Researcher: How does a helical minibinder grip a site where greasy loop residues and an aromatic helix face sit among charged and polar groups? The target is an S-protein homolog from Maleae.

Target: MAASSSSLIRNSAFLLVLTFLVTVTSTARYVGALHIDVKLTNDLGAGLNLTVHCKSIEDLGVHVVPYNGFYNFTMDLSFFEVPPHYCQFKWKNVTYPWFLIYDQSRDWNLCRNYCPWSIKQQRLCMRTSNSGATKEHCYTWGS

Starting binder: MLLESPDGEIERAIYEEAREAVETYRAAGKEFTDEDLRRNEEYLEQLAAAGSREEFWRVLQAMRRLFKRIAQ

Structure prediction before any mutation:
Amino acid sequence: MAASSSSLIRNSAFLLVLTFLVTVTSTARYVGALHIDVKLTNDLGAGLNLTVHCKSIEDLGVHVVPYNGFYNFTMDLSFFEVPPHYCQFKWKNVTYPWFLIYDQSRDWNLCRNYCPWSIKQQRLCMRTSNSGATKEHCYTWGS
Amino acid sequence: MLLESPDGEIERAIYEEAREAVETYRAAGKEFTDEDLRRNEEYLEQLAAAGSREEFWRVLQAMRRLFKRIAQ
């Protein structure tokens, strides 16, 4: 279809001016706006801050997350494959090895585009409802 | 058909991008053999005809492998 097309009645200012900013915000429907959201919730217990360090091709930095808080990051969903992401988790004097937190081959059938993780002292679990029922997929630390 | 279903909204968006992949790679200077183009058309037909998310995803992964080879 033509640019600035017919589905956007609001772009009557197409001829005049500055409503293009509003048009951009209200009409973005293309694939580049789709994201995979990975959410990491601190379920360690009261008084325990969770330090999260995630990386892929890019290093996402270190984040300190209070109990019941979360850290999240997003990745573009597209024809191109999303690279794997790894995270390291620490609290008090406990540090675990880097964990493969997102792998599209593993996770597409589990969480689609929203991948919520619960970080617990004994294990970490991803909760999904992809198959119509809520399920948990749990991993012990170091496994 | 998955791509006509509300359940396939994400897959439809990916499919629309996949339809343009050859031209995207050509714009980046990549070349395709006649066999590559034939395989691409077959993958696009399979994506469009997919009856489930699992089938769509399996075909998508195969198509991605073709484009990874061409990107090298």

Modeller: It has to cover the greasy parts while giving buried polar groups partners. The binder's first and third helices meet the target's Leu77–Glu81 loop and the region around target Trp108 and Arg112. Every structure and binding outcome here is a computed prediction, not a measurement.

Researcher: With the start as the working design, do the binder swaps Ile10Glu+Glu11Phe+Glu17Gln weaken or strengthen its grip?

Modeller: They weaken it greatly in the prediction. Glu10 takes over Glu11's salt bridge to target Arg112 but loses Ile10's packing on target Trp108. Phe11 finds no steady partner, while Gln17 keeps the hydrogen bond to target Phe79's backbone.

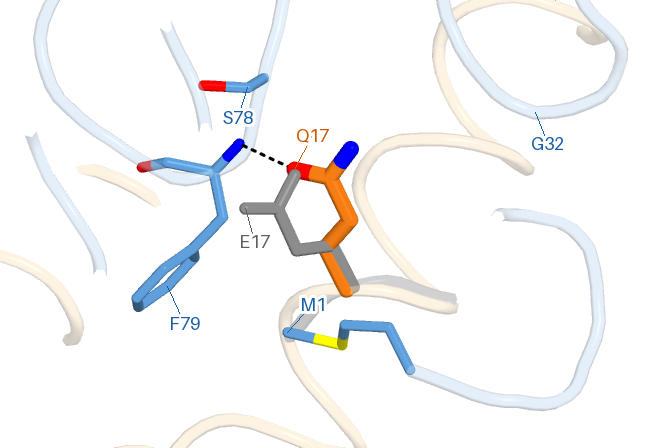
Glu17Gln near target Ser78 and Phe79, with the old binder overlaid on the new pose (old side chain gray, new orange, target blue). The close-ups each come from a single predicted structure, whose polar contacts are dashed; the text counts only contacts that most of the models share.

Researcher: Does Ile10Glu+Glu17Gln+Arg53Tyr strengthen binding?

Modeller: No, predicted binding gets much weaker. Tyr53 removes a like-charge pairing with target Arg112 but loses the hydrogen bond to target Asn130. Glu10 gains polar partners, yet placing its charge against target Leu77 and Trp108 may cost more.

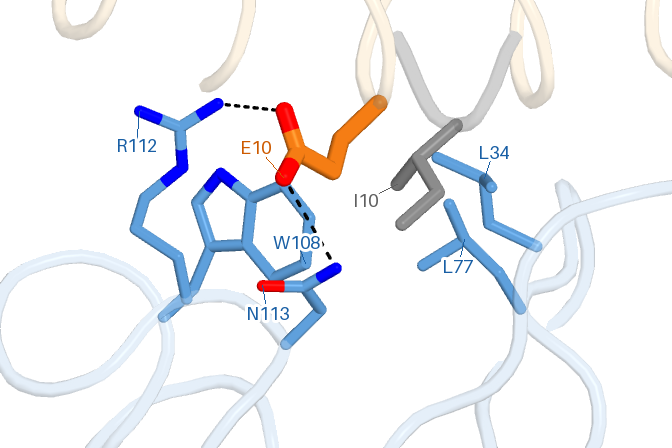
Ile10Glu with target Leu34, Leu77, Trp108, Arg112 and Asn113.

Researcher: Does Ala18Leu+Arg53Asp+Leu60Asp strengthen or weaken the complex?

Modeller: It weakens it sharply, with no reliable pose predicted. Ala18 and Leu60 both rest against target Phe79, so added bulk and charge there may outweigh any attraction between Asp53 and target Arg112.

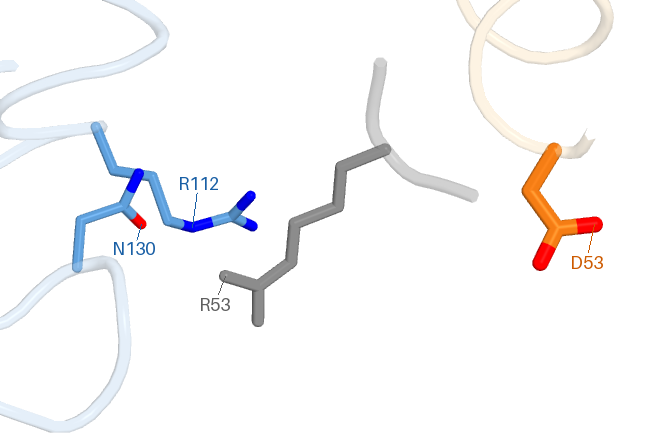
Arg53Asp beside target Arg112 and Asn130, overlaid on the earlier pose.

Researcher: What does Glu11Tyr+Glu17Lys+Arg64Asp do to the grip?

Modeller: The predicted grip is far weaker, and the binder's placement uncertain. Arg64 donates hydrogen bonds to the target backbone at Ser78, Phe79 and Phe80, which aspartate cannot do. The variant also removes Glu11's salt bridge and reverses the charge at 17.

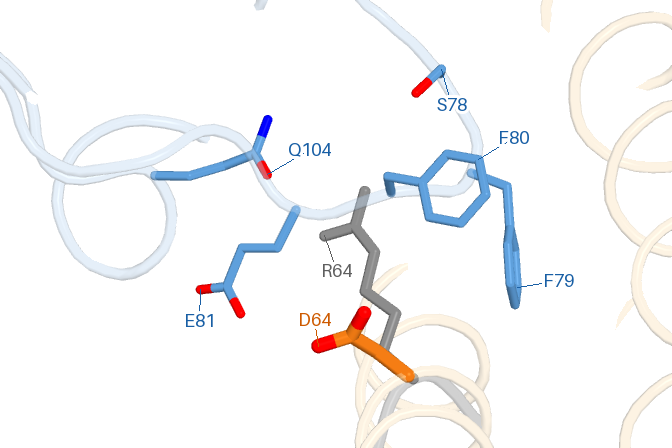
Arg64Asp with target Ser78–Glu81 and Gln104, overlaid on the earlier pose.

Researcher: Does Asp7Gln+Trp57Ile+Met63Ile improve binding?

Modeller: No, predicted binding falls steeply, leaving no dependable pose. Trp57 covers target Gln104 and Trp108, and Met63 reaches target Phe79; shorter, branched isoleucines may manage neither. Asp7 only grazes the target.

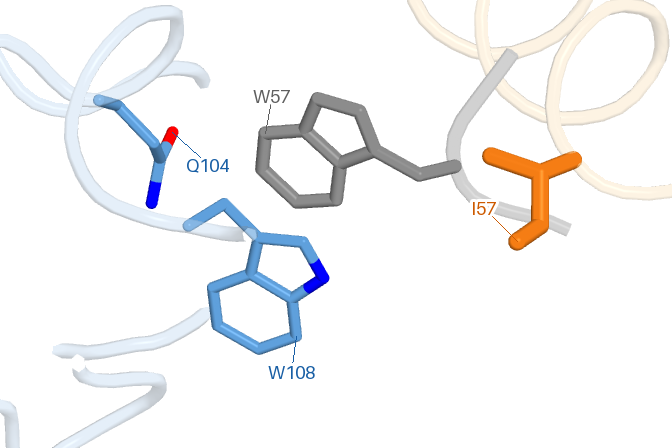
Trp57Ile with target Gln104 and Trp108, overlaid on the earlier pose.

Researcher: Is the complex stronger or weaker with Ala18Gly+Arg53Val+Lys68Arg?

Modeller: Weaker, as modelled. Arg68 gains a salt bridge to target Glu81, but Gly18 hardly reaches target Phe79, and Val53 only brushes target Arg112 and loses the Asn130 bond. Glycine also tends to loosen helices.

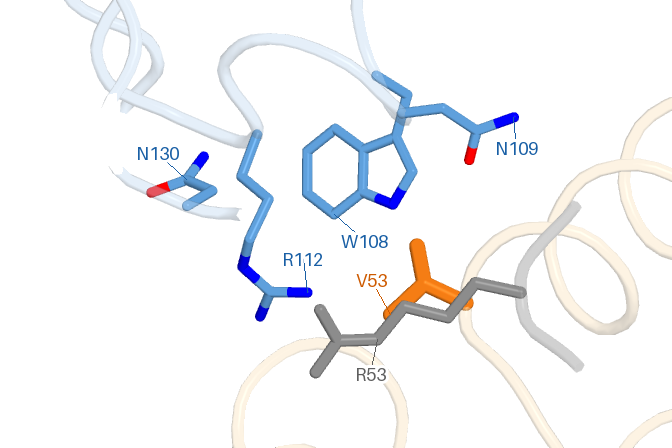
Arg53Val with target Trp108, Asn109, Arg112 and Asn130.

Researcher: Does Tyr25Phe+Leu60Glu loosen or tighten the grip?

Modeller: It loosens it greatly, and the prediction settles on no clear pose. Phe25 retains the ring that meets target Phe80, so I suspect the charge replacing Leu60 beside target Phe79, though neither swap appears alone.

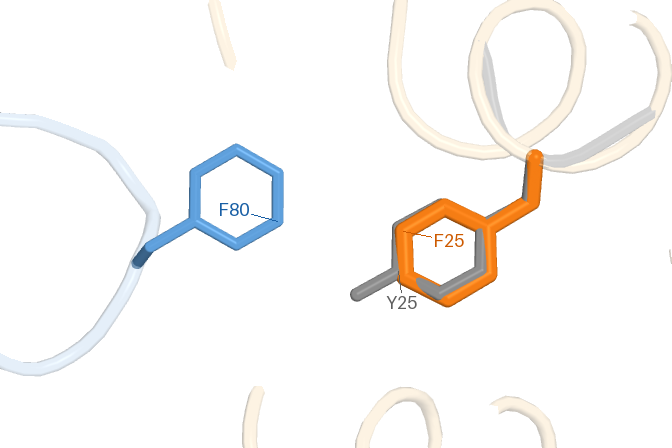
Tyr25Phe beside target Phe80, overlaid on the earlier pose.

Researcher: Does Met1Gln+Ile10Met+Phe67Tyr strengthen binding?

Modeller: Yes, predicted binding strengthens, and this becomes the working design. Met10 keeps target Leu77, Arg112 and Asn113, while Glu11 and Ile14 now meet target Trp108 in its place, and Ile14 adds target Phe79. Flexible methionine may let this helix settle better. However, Tyr67 still touching Phe79 and Gln1 lacking a steady partner arrive with it, so credit cannot be assigned.

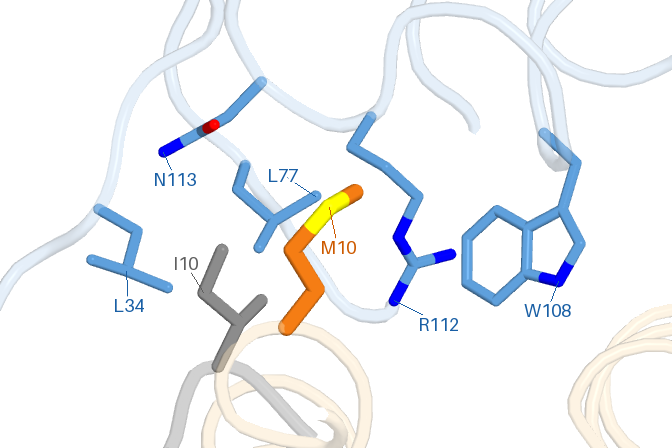
Ile10Met with target Leu34, Leu77, Trp108, Arg112 and Asn113.

Researcher: Does Phe56Tyr+Trp57Gln strengthen or weaken that complex?

Modeller: It weakens it greatly in the model. Tyr56 loses Phe56's contact with target Trp108. Gln57 still touches that ring but gives up target Gln104 and Ser105, suggesting that this patch suits a broad aromatic cover.

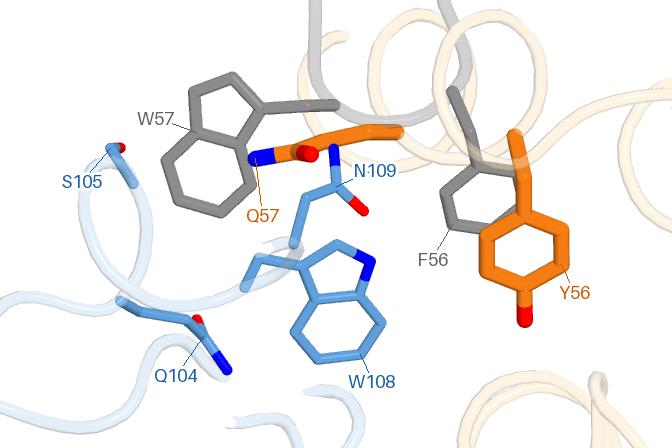
Phe56Tyr+Trp57Gln with target Gln104, Ser105, Trp108 and Asn109.

Researcher: How does Ala18Leu+Arg53Phe affect the grip?

Modeller: The predicted grip is much weaker. Leu18 still meets target Phe79, but binder Ala21 loses it, perhaps through crowding. Phe53 stays against target Asn109 and Arg112 without Arg53's backbone hydrogen bond to target Trp108.

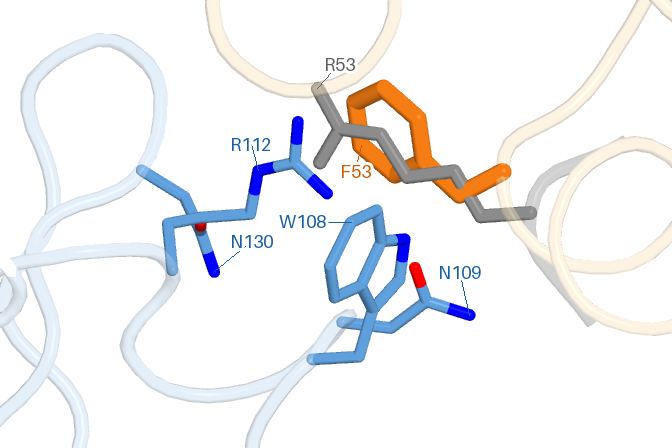
Arg53Phe with target Trp108, Asn109, Arg112 and Asn130.

Researcher: Does Glu9Asp+Ile14Leu+Glu54Val make binding stronger?

Modeller: No, predicted binding weakens. Asp9 trades packing on target Leu34 for a salt bridge to Arg112, and Val54 trades a hydrogen bond to target Asn109 for contact with Trp108. Leu14 loses target Phe79 and Trp108, so shape may matter even between isomers.

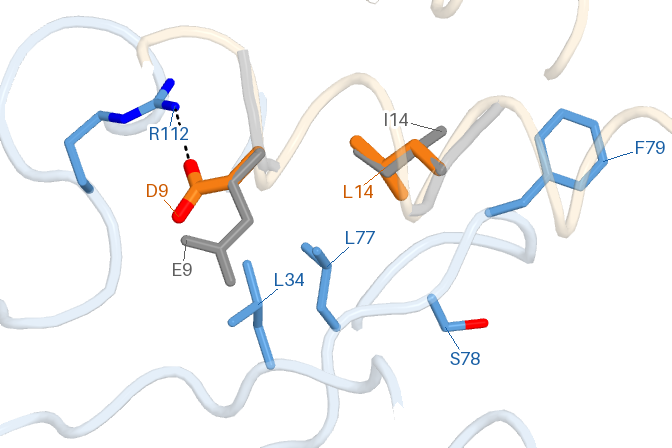
Ile14Leu and Glu9Asp with target Leu34, Leu77–Phe79 and Arg112, the old binder overlaid on the new pose.

Researcher: Does Met10Val+Ala21Pro strengthen or weaken the complex?

Modeller: The modelled complex weakens. Both new residues keep their partners, but Glu11 and Ile14 leave target Trp108, and Ile14 leaves target Phe79. A shorter side chain or a proline-distorted helix could explain that.

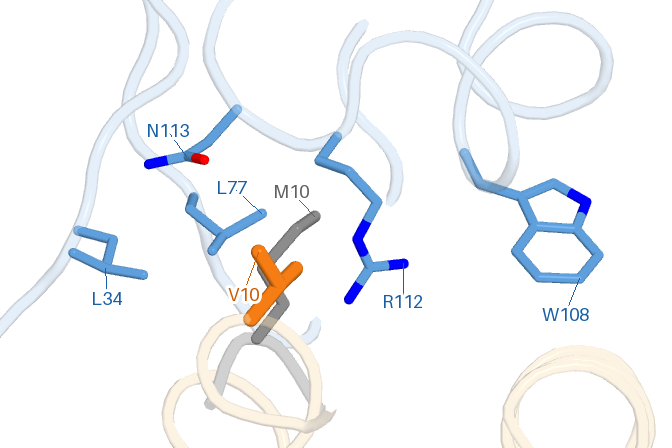
Met10Val with target Leu34, Leu77, Trp108, Arg112 and Asn113.

Researcher: Is the grip tighter or looser with Glu9Ala+Ala18Asp+Glu54Gln?

Modeller: Far looser by prediction, with no trustworthy pose. Asp18 would bring charge against target Phe79, a plausible cause. The contacts of Glu9 with target Leu34 and Glu54 with target Asn109 are also at stake.

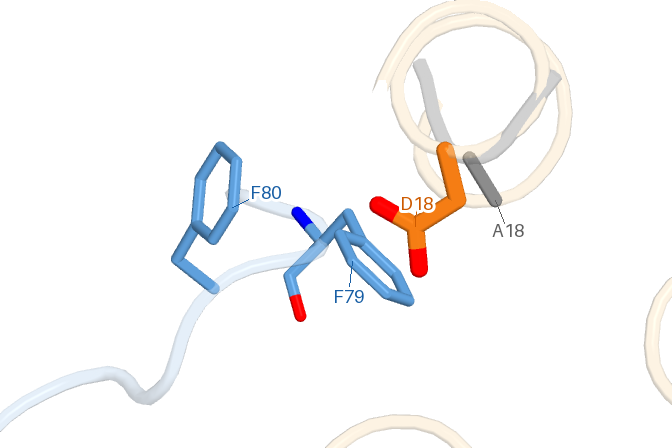
Ala18Asp near target Phe79 and Phe80, overlaid on the earlier pose.

Researcher: Does Met10Ala+Glu11Thr+Arg64Lys strengthen binding?

Modeller: No, predicted binding drops sharply and the pose is unresolved. Lysine keeps Arg64's charge but lacks its broad array of hydrogen-bond donors for the target loop. Ala10 offers less packing, and Thr11 cannot form the salt bridge to target Arg112.

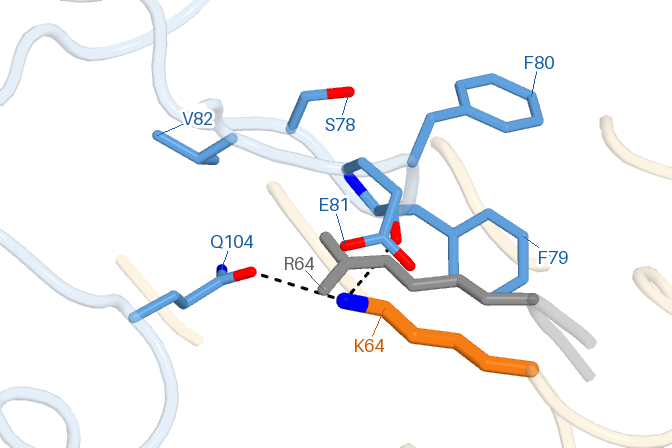
Arg64Lys with target Ser78–Val82 and Gln104.

Researcher: Does Lys30Tyr+Met63Phe strengthen or weaken the complex?

Modeller: It strengthens the predicted complex, so both swaps join the working design. Phe63 meets target Phe79 as Met63 did, while Thr24 and Tyr67 gain target Phe80. The added ring may seat the loop better, though Tyr30, without steady target contact, could act indirectly.

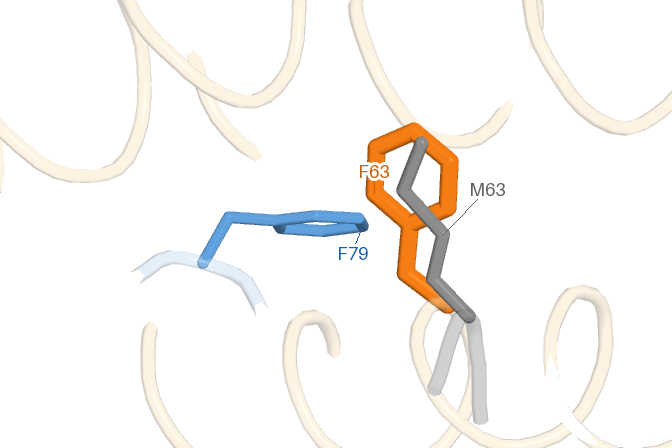
Met63Phe beside target Phe79.

Researcher: What happens to the grip with Glu9Arg+Glu17Pro+Phe56Trp?

Modeller: It is predicted to weaken greatly, with no settled placement. Proline cannot reproduce Glu17's hydrogen bonds to target Ser78 and Phe79 and may bend the helix. Trp56 could crowd target Trp108, and Arg9 reverses a charge beside target Leu34.

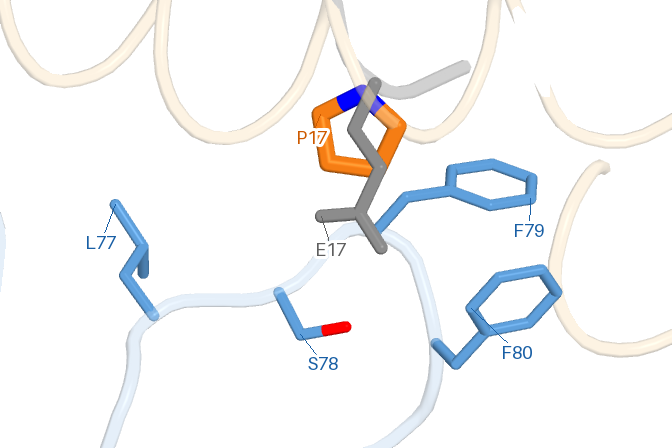
Glu17Pro with target Leu77–Phe80, overlaid on the earlier pose.

Researcher: Does Met10Ala+Glu54Leu+Phe56Tyr improve binding?

Modeller: No, computed binding is much weaker. Ala10 scarcely reaches target Leu77 and Trp108, Leu54 loses the hydrogen bond to target Asn109, and Tyr56 again lacks steady contact. The cover around Trp108 appears to thin.

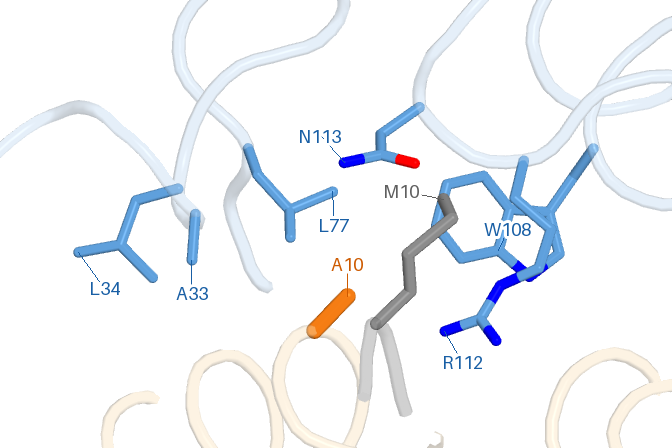
Met10Ala with target Leu34, Leu77, Trp108, Arg112 and Asn113.

Researcher: Does Tyr25Ala+Arg64Phe strengthen or weaken the complex?

Modeller: It weakens it severely, and no credible pose is predicted. Ala25 removes a ring from target Phe80. Phe64 cannot hydrogen-bond to the target's loop backbone or Gln104, so aromatic bulk seems a poor substitute there.

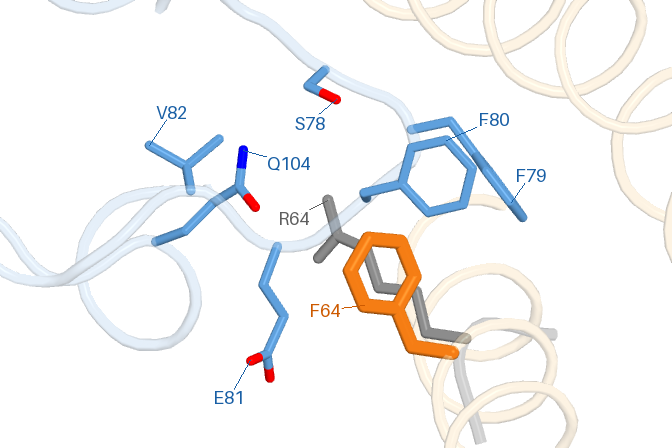
Arg64Phe with target Ser78–Val82 and Gln104, overlaid on the earlier pose.

Researcher: Does Glu11Leu+Tyr25His+Phe63Gly weaken or strengthen the grip?

Modeller: It weakens the predicted grip greatly, leaving the pose uncertain. Leu11 cannot pair with target Arg112, His25 offers target Phe80 a smaller, more polar ring, and Gly63 removes packing from target Phe79. Any could contribute.

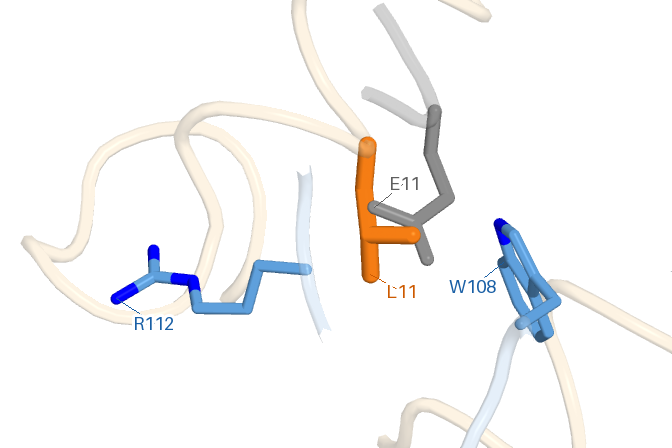
Glu11Leu with target Trp108 and Arg112.

Researcher: Which design comes out best?

Modeller: The one carrying Met1Gln+Ile10Met+Lys30Tyr+Met63Phe+Phe67Tyr. It is predicted to bind far better than the start, with a confidently modelled interface.

Final binder: QLLESPDGEMERAIYEEAREAVETYRAAGYEFTDEDLRRNEEYLEQLAAAGSREEFWRVLQAFRRLYKRIAQ

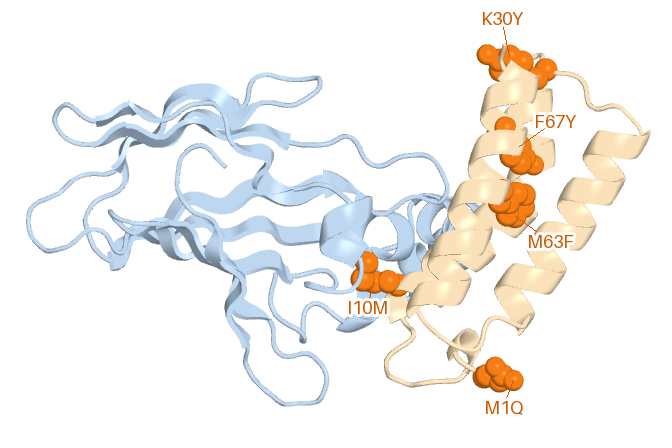
The final complex, with target pale blue, binder pale orange and side chains differing from the start as orange spheres.

Researcher: What does this target want from a binder?

Modeller: Since swaps come in groups, each preference is an inference. The predictions favor enclosing target Phe79 and Phe80 with binder Ile14, Leu60, small alanines at 18 and 21, and aromatics at 25, 63 and 67. Around target Trp108 they favor a long, nonpolar residue at 10, plus Phe56 and Trp57.

They also favor keeping the binder's polar anchors: Glu17 and Arg64 for the target's loop backbone, Glu11 for target Arg112, and Glu54 for target Asn109. Arg53 is worth keeping despite the nearby like charge. They disfavor acidic residues at 10, 18 or 60, trimming the large packing side chains, and proline or glycine within the contacting helices.